Side-chain edits in a minibinder against homogentisate 1,2-dioxygenase

The target is homogentisate 1,2-dioxygenase, represented by this sequence: MDDLKYMSGFGSEFKSEDPRCPQSLPKGQNSPQKCPYGLYAEQLSGTAFTAPRLENRRSWFYRIRPSIGHDPFKPFSNSNVRCNWDQQEPDPNQMRWMPFDLPKSNEKRDFVEGLNTICGSGEIKGKNGLAIHVYVCNVSMNNRAFYNADGDFLIVPQKGTLKVTTEFGKLQVRPNEIVVIQQGMRFSIDIDEPSRGYILEVFGRHFCLPDLGPIGANGLANARDFLTPVAWYEDRDVQYEIIGKYQGKLFVCNQDHSPFDVVAWFGNYVPYKYDLANFMVINSVTFDHCVRILLR

The starting binder has this sequence: GYNLDFATTTAEELAKFLEKLLEENPDLSPEQREEFREIAKGMVFIVEEQGPKNGKRIVRRMLKYMFQEFLGVSGEEFDELFGDDDHN

Here is the predicted structure of the unmutated complex.
Amino acid sequence: MDDLKYMSGFGSEFKSEDPRCPQSLPKGQNSPQKCPYGLYAEQLSGTAFTAPRLENRRSWFYRIRPSIGHDPFKPFSNSNVRCNWDQQEPDPNQMRWMPFDLPKSNEKRDFVEGLNTICGSGEIKGKNGLAIHVYVCNVSMNNRAFYNADGDFLIVPQKGTLKVTTEFGKLQVRPNEIVVIQQGMRFSIDIDEPSRGYILEVFGRHFCLPDLGPIGANGLANARDFLTPVAWYEDRDVQYEIIGKYQGKLFVCNQDHSPFDVVAWFGNYVPYKYDLANFMVINSVTFDHCVRILLR
Amino acid sequence: GYNLDFATTTAEELAKFLEKLLEENPDLSPEQREEFREIAKGMVFIVEEQGPKNGKRIVRRMLKYMFQEFLGVSGEEFDELFGDDDHN
């Protein structure tokens, strides 16, 4: 059912080029900033400049138009995304959150408009903590992209398959699969039916595999089962909204072209998906939640 | 020089143009000819999938690269031959 191609590996160094534009990647010892076809070379970094080399996360994009070609950002008010975690009195009857109802057929709500913050811990400005959101939507994002400047999104579909377009390529994410789209990565969500799911947002750090214990290779999740998209691009001159989450609030800008114009890329700072059916249970009687798989 | 309109060319017209261009330059090395053919296939594929209007910018850029890298034509000379509409 998933006709998309992927590259395997967690934390690997990847490279990918859309076959429609061969020889797009730099060759040999050339600077990452030199590329053919008049492409613009741009770096997306997931770590501080001073981060140790083994922890460094970055990717280079080779794109048709510069990413800075947009109007100034303005507040985006149609959102239930929050950064203030009002304290509520403890109530054990609230240990399970009821999912938000799917939008009615005459109500139009895409992934961004359908984001709802449920709870959180820590501070976004302090780059420490997490938040849990629910998305409920019934239409695809149309000429619109989203990125999270505050942290990573771990997205868990509960109903409906997500067709995700990123600057790295496309991913299909079905129920019982998860996808991680990291800080700063632009993406768009297309759906074929009313859809709902959960999001874990983590501030100030990236998801990682747990350290292997004394059992070694019999760990709970295998790096080879994590899949990264292959390059896919479009060159569309259309009005496009870019919506960013910054310090717990949404902002929107406009540009005259699709942001999904990355012809080729390489690096180790990538989006990825995982099929939970590949989760191995060793000497345990319980399945782990997606959060336990990827959090330290 | 050349009578190619990036916004309206068909994939067949583009393929014939590129094949003729390769034939007119017999001094290319076997490696250069293979690289030329690979890029040419990509250009034709773009026009087939997206149409000439949606592919015109990148197809023009790919052709400009081929003239510069294989045929010794400067960017300014290319713009004189094919028009300067990559920035529009």
């Amino acid at each position: 059912m998933d006709d998309l191609k992927y590259m395997s590996g967690f934390g690997s160094e990847f490279k990918s080029e859309d076959p429609r534009c061969p020889q797009s990647l730099p060759k040999g010892q050339n600077s990452p900033q030199k590329c053919p076809y008049g492409l613009y070379a741009e770096q997306l970094s997931g770590t501080a400049f001073t981060a140790p080399r083994l922890e460094n996360r970055r990717s280079w994009f080779y794109r048709i138009r510069p990413s800075i070609g947009h109007d100034p950002f303005k507040p985006f008010s149609n959102s239930n995304v929050r950064c203030n975690w009002d304290q509520q009195e403890p109530d054990p009857n609230q240990m399970r959150w009821m999912p938000f109802d799917l939008p009615k057929s005459n109500e139009k709500r895409d992934f961004v408009e359908g984001l709802n913050t449920i709870c959180g811990s820590g501070e976004i400005k302090g780059k420490n903590g997490l938040a849990i959101h629910v998305y409920v939507c019934n239409v695809s994002m149309n000429n619109r992209a989203f990125y999270n400047a505050d942290g990573d999104f771990l997205i868990v579909p509960q109903k409906g398959t997500l067709k995700v377009t990123t600057e790295f390529g496309k991913l299909q994410v079905r129920p019982n699969e998860i996808v991680v789209i990291q800080q700063g990565m632009r993406f768009s969500i297309d759906i074929d039916e009313p859809s709902r799911g959960y999001i874990l947002e983590v501030f100030g750090r990236h998801f990682c595999l747990p350290d292997l214990g004394p059992i070694g290779a019999n760990g709970l999740a295998n790096a080879r089962d994590f899949l990264t998209p292959v390059a896919w691009y479009e060159d569309r001159d259309v009005q496009y909204e870019i919506i960013g989450k910054y310090q717990g609030k949404l902002f929107v800008c406009n540009q005259d072209h699709s942001p999904f114009d990355v012809v080729a890329w390489f690096g180790n700072y990538v989006p990825y998906k995982y099929d939970l059916a590949n989760f191995m249970v060793i000497n345990s009687v319980t399945f782990d939640h997606c959060v336990r798989i990827l959090l330290r | 020089g050349y009578n190619l309109d990036f916004a309206t060319t068909t994939a067949e017209e583009l393929a014939k143009f590129l094949e003729k261009l390769l034939e007119e330059n017999p001094d290319l090395s076997p490696e250069q000819r293979e690289e030329f053919r690979e890029i040419a296939k990509g250009m034709v594929f773009i026009v087939e999938e997206q149409g000439p209007k949606n592919g015109k910018r990148i197809v023009r850029r790919m052709l400009k690269y081929m003239f510069q890298e294989f045929l010794g034509v400067s960017g300014e000379e290319f713009d004189e031959l094919f028009g300067d509409d990559d920035h529009n």

All structures and binding outcomes described here are predicted by computation, and none has been measured.

1. The first round tests Phe45Arg in the binder's second helix, where phenylalanine rests against target Arg20. Computed binding goes up sharply, and the variant becomes the reference, the design on which later edits are made and judged. Arg45 still lies against Arg20, and binder Gln50 gains a hydrogen bond to the backbone of target Tyr233. A flexible, polar side chain may suit this spot, although the contacts do not explain so large a gain beside another positive charge.

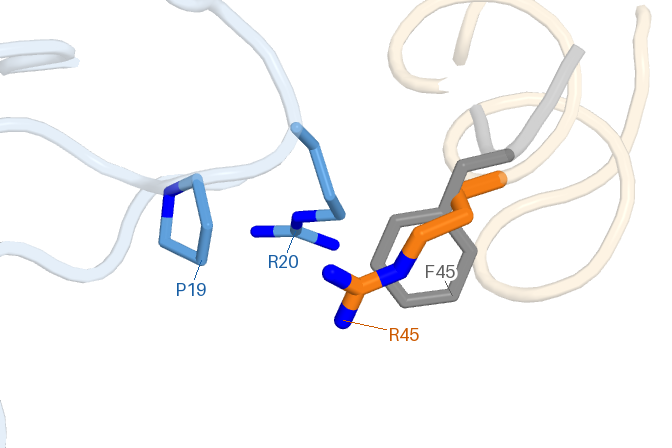
Phe45Arg beside target Pro19 and Arg20, with the old side chain gray, the new one orange and target residues blue. Dashes in these pictures mark polar contacts in a single prediction; the description keeps to bonds found in a majority of the models.

2. Arg57His alters a third-helix arginine that touches target Ile64 and forms salt bridges with Asp235 and Asp237, while lying near the positive Arg65. The variant ranks higher and becomes the reference. His57 hydrogen-bonds to Asp237 and meets Asp235 through packing and a backbone hydrogen bond. Binder Lys56 now pairs with Asp237, and binder Ile46 and Gln50 reach target Tyr233 and Glu234, respectively. Histidine probably eases repulsion from Arg65 while keeping both aspartates engaged.

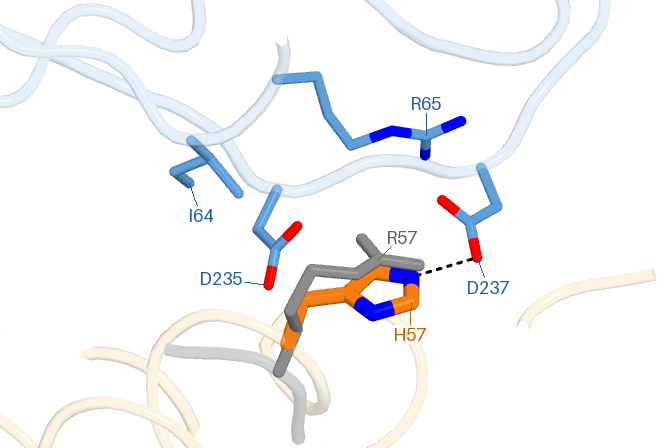
Arg57His with target Ile64, Arg65, Asp235 and Asp237.

3. His87Asp changes a loop residue near the binder's C-terminus that only grazes target Arg65. Computed binding is essentially unchanged, so the reference stays. Asp87 settles against Arg65, which also gains a hydrogen bond with binder His57. The charges are complementary, but a chain end may be too mobile to profit.

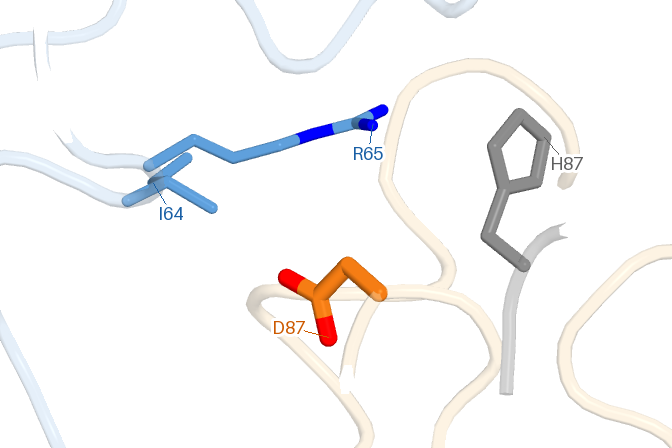
His87Asp near target Ile64 and Arg65, with the old binder superimposed on the new pose.

4. In the third helix, Arg61Val replaces a residue that lies against target Tyr37 and Ile64 and hydrogen-bonds to the Ile64 backbone. The design ranks far lower and is set aside. It cannot be placed reliably on the target, so its contacts are unknown. Valine presumably lacks both the reach and the side-chain hydrogen-bond donors that this position uses.

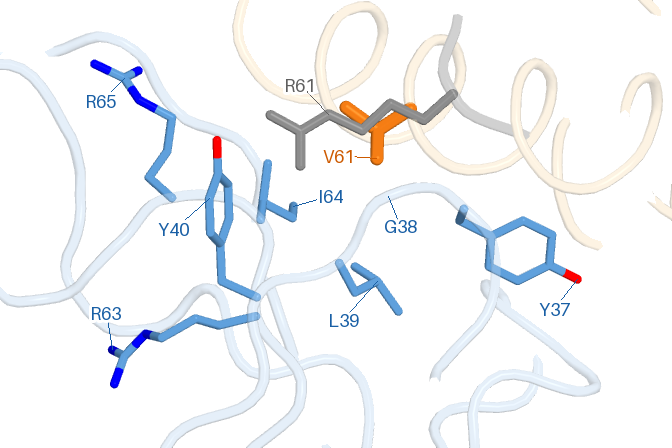
Arg61Val overlaid on the earlier design's pose, among target residues including Tyr37, Ile64 and Arg65.

5. Glu38Trp enlarges a second-helix residue that contacts target Pro22 and hydrogen-bonds to Gln23. The ranking hardly moves, and the edit is not kept. Tryptophan leans on both residues, while binder Glu35 picks up a hydrogen bond to Gln23. These contacts may simply offset the bond that is lost.

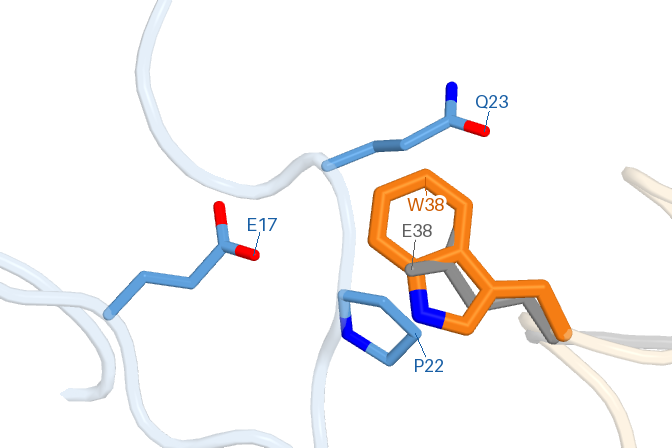
Glu38Trp with target Glu17, Pro22 and Gln23.

6. Gly42Trp adds a large ring where the second helix just brushes target Pro19, Arg20 and Pro22. The modelled interface deteriorates, and glycine stays. Trp42 contacts Pro22 and Gln23, but binder Glu35 loses its packing against Gln23, and binder Glu38 loses its contacts with both. Despite new interactions from binder Gln50 and His57, the ring seems to wedge its neighbours away from the target loop.

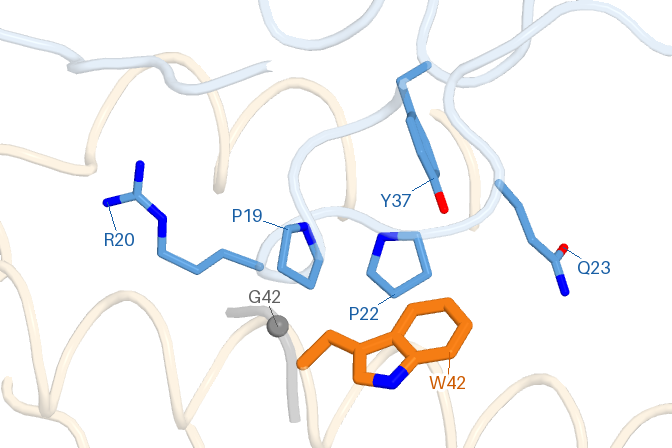
Gly42Trp with target Pro19, Arg20, Pro22, Gln23 and Tyr37.

7. Gln50Arg lengthens a second-helix side chain that rests on target Glu234. Computed binding goes down steeply, leaving the reference in place. Arg50 finds no stable partner, and binder Ile46 loses target Tyr233, although binder Ile39 gains target Tyr37. A nearby acid does not guarantee a salt bridge, and the longer side chain probably fits poorly here.

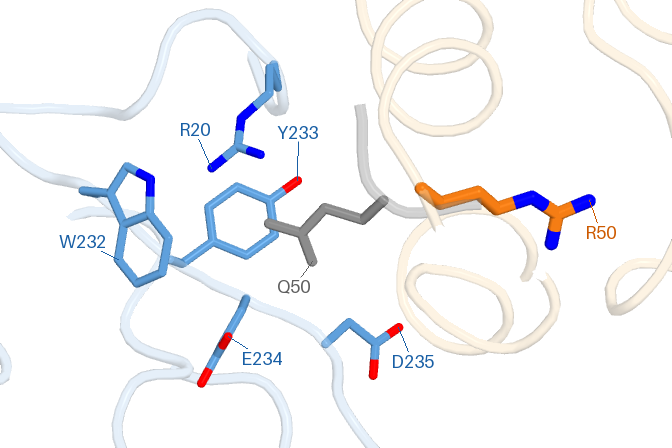
Gln50Arg with target Arg20 and Trp232 through Asp235.

8. Gly55Arg falls in the loop before the binder's third helix, where glycine makes only marginal contact with target Asp235. This variant ranks much lower and is dropped. Arginine engages Asp235 no better. Binder Ile39 and His57 gain contacts, but binder Ile46 and Gln50 part from target Tyr233 and Glu234. The loop may need a backbone shape that glycine adopts more easily than other residues.

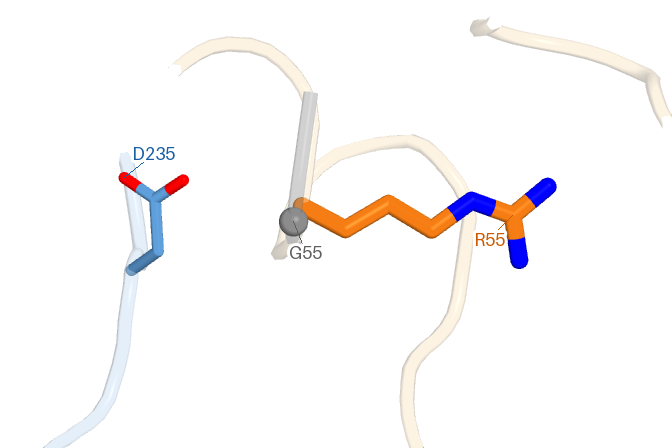
Gly55Arg beside target Asp235.

9. Ile46Leu moves the branch point of a second-helix side chain that touches target Arg20 and Tyr233. The modelled interface improves, making this design the reference. Leucine keeps both partners, and binder Ile39 now meets target Pro22 and Gln23, while binder Gln50 leaves target Glu234. Since size and hydrophobicity are conserved, the benefit plausibly comes from leucine's shape or its stronger preference for helices.

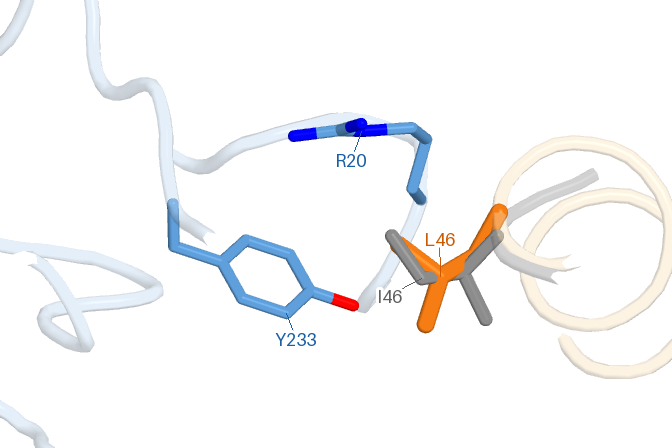
Ile46Leu with target Arg20 and Tyr233.

10. Gly42Tyr returns to the second-helix glycine that skims target Pro19, Arg20 and Pro22. The result ranks far below the reference and is not carried forward. Tyrosine sits on Pro22, which loses binder Glu38 and Ile39, and binder Glu35 separates from target Gln23. Contacts gained by binder Gln50, Lys56 and His57 do not compensate. Together with round 6, this suggests that the helix passes too close to the target to admit an aromatic ring.

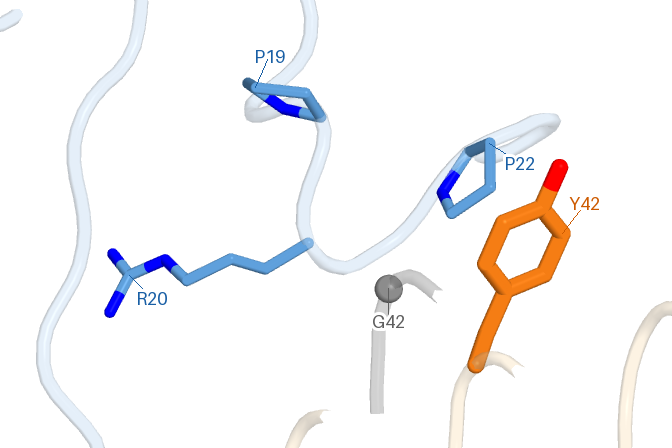
Gly42Tyr with target Pro19, Arg20 and Pro22.

11. Met62Arg puts a charge in the third helix, where methionine nestles against target Cys21 and Tyr37. Computed binding goes down heavily, and methionine is retained. The prediction offers no dependable bound arrangement to inspect. A likely cause is the cost of burying a charged group against a largely nonpolar patch.

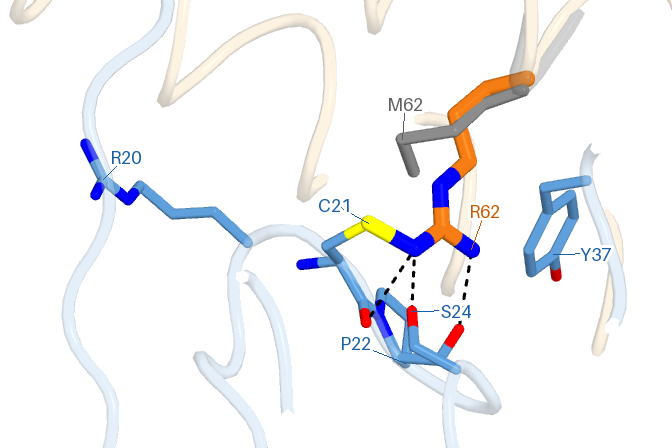
Met62Arg among target residues including Arg20, Cys21 and Tyr37.

12. Glu35Ala trims a second-helix side chain that lies along target Gln23. The variant ranks about level with the reference, which stands. Ala35 makes a backbone hydrogen bond with Gln23, suggesting that the acidic side chain is dispensable.

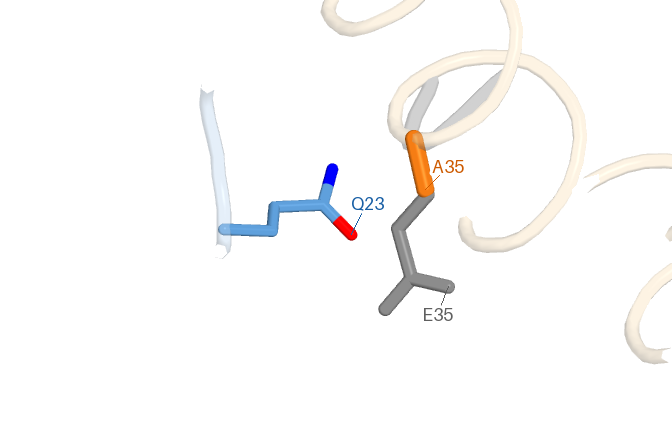
Glu35Ala beside target Gln23.

13. Arg61Ile substitutes a branched hydrocarbon for the third-helix arginine that spans target Tyr37 and Ile64 and bonds to the latter's backbone. The modelled interface deteriorates markedly, so arginine remains. Isoleucine keeps Tyr37 but loses both interactions with Ile64, and new hydrogen bonds from binder Gln50 and Lys56 do not make up the difference. As with valine, a short nonpolar side chain appears insufficient.

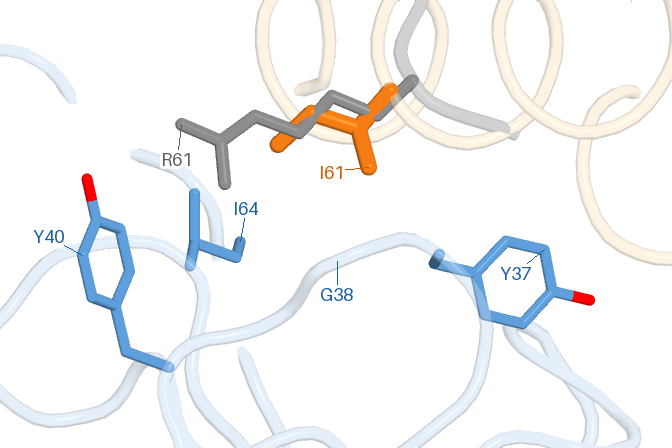
Arg61Ile with target Tyr37, Gly38, Tyr40 and Ile64.

14. Glu35Leu exchanges the second-helix glutamate touching target Gln23 for a nonpolar residue. Computed binding holds roughly steady, and the edit is not adopted. Leucine maintains the contact, while binder Ile39 slips off Gln23. As in round 12, side-chain chemistry seems to matter little here.

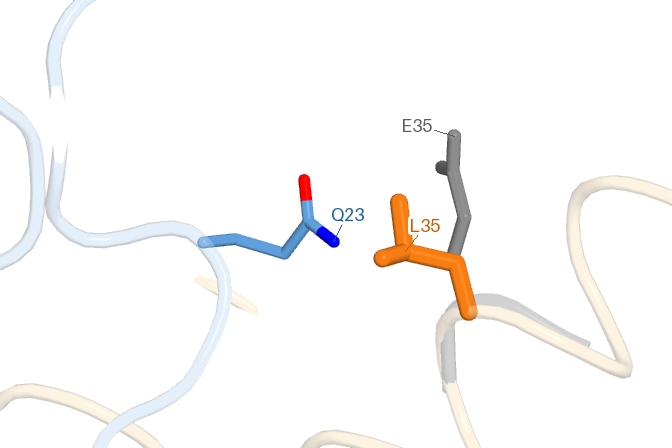
Glu35Leu beside target Gln23.

The best design overall carries Phe45Arg, Arg57His and Ile46Leu, ranks far higher than the start and has a confidently predicted interface. Its sequence is: GYNLDFATTTAEELAKFLEKLLEENPDLSPEQREEFREIAKGMVRLVEEQGPKNGKHIVRRMLKYMFQEFLGVSGEEFDELFGDDDHN

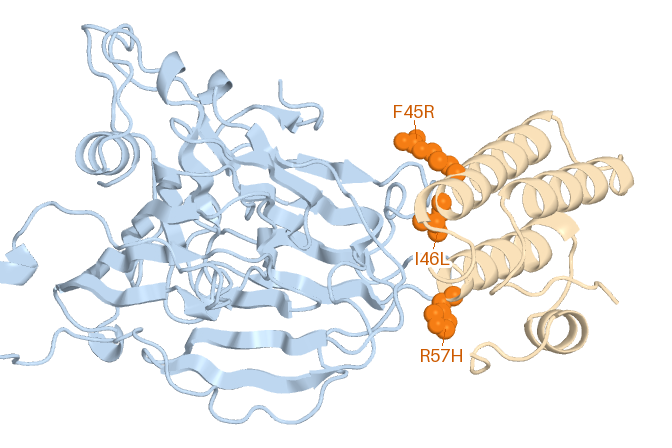
The final complex, with the target pale blue, the binder pale orange and side chains that differ from the start as orange spheres.

The predictions favor a binder that lays two helices across a target surface made mostly of loops. On the third helix, they favor arginine at 61, long enough to lie on target Tyr37 and bond to the Ile64 backbone, and nonpolar methionine at 62 against target Cys21 and Tyr37. Binder Ile58 and Tyr65 extend this packing, though neither is varied. At 57, histidine is preferred to arginine, probably because it can hydrogen-bond among target Arg65, Asp235 and Asp237 without a full positive charge, while binder Lys56 supplies a salt bridge to Asp237.

On the second helix, the predictions favor arginine over phenylalanine at 45 and leucine over isoleucine at 46. Both touch target Arg20, which also pairs with the unvaried binder Glu49. Binder positions 35, 38 and 87 accept the tested edits without benefit. The binder edits to avoid, because computed binding goes down, are aromatic rings in place of Gly42, short nonpolar residues in place of Arg61, and arginine in place of Gln50, Gly55 or Met62.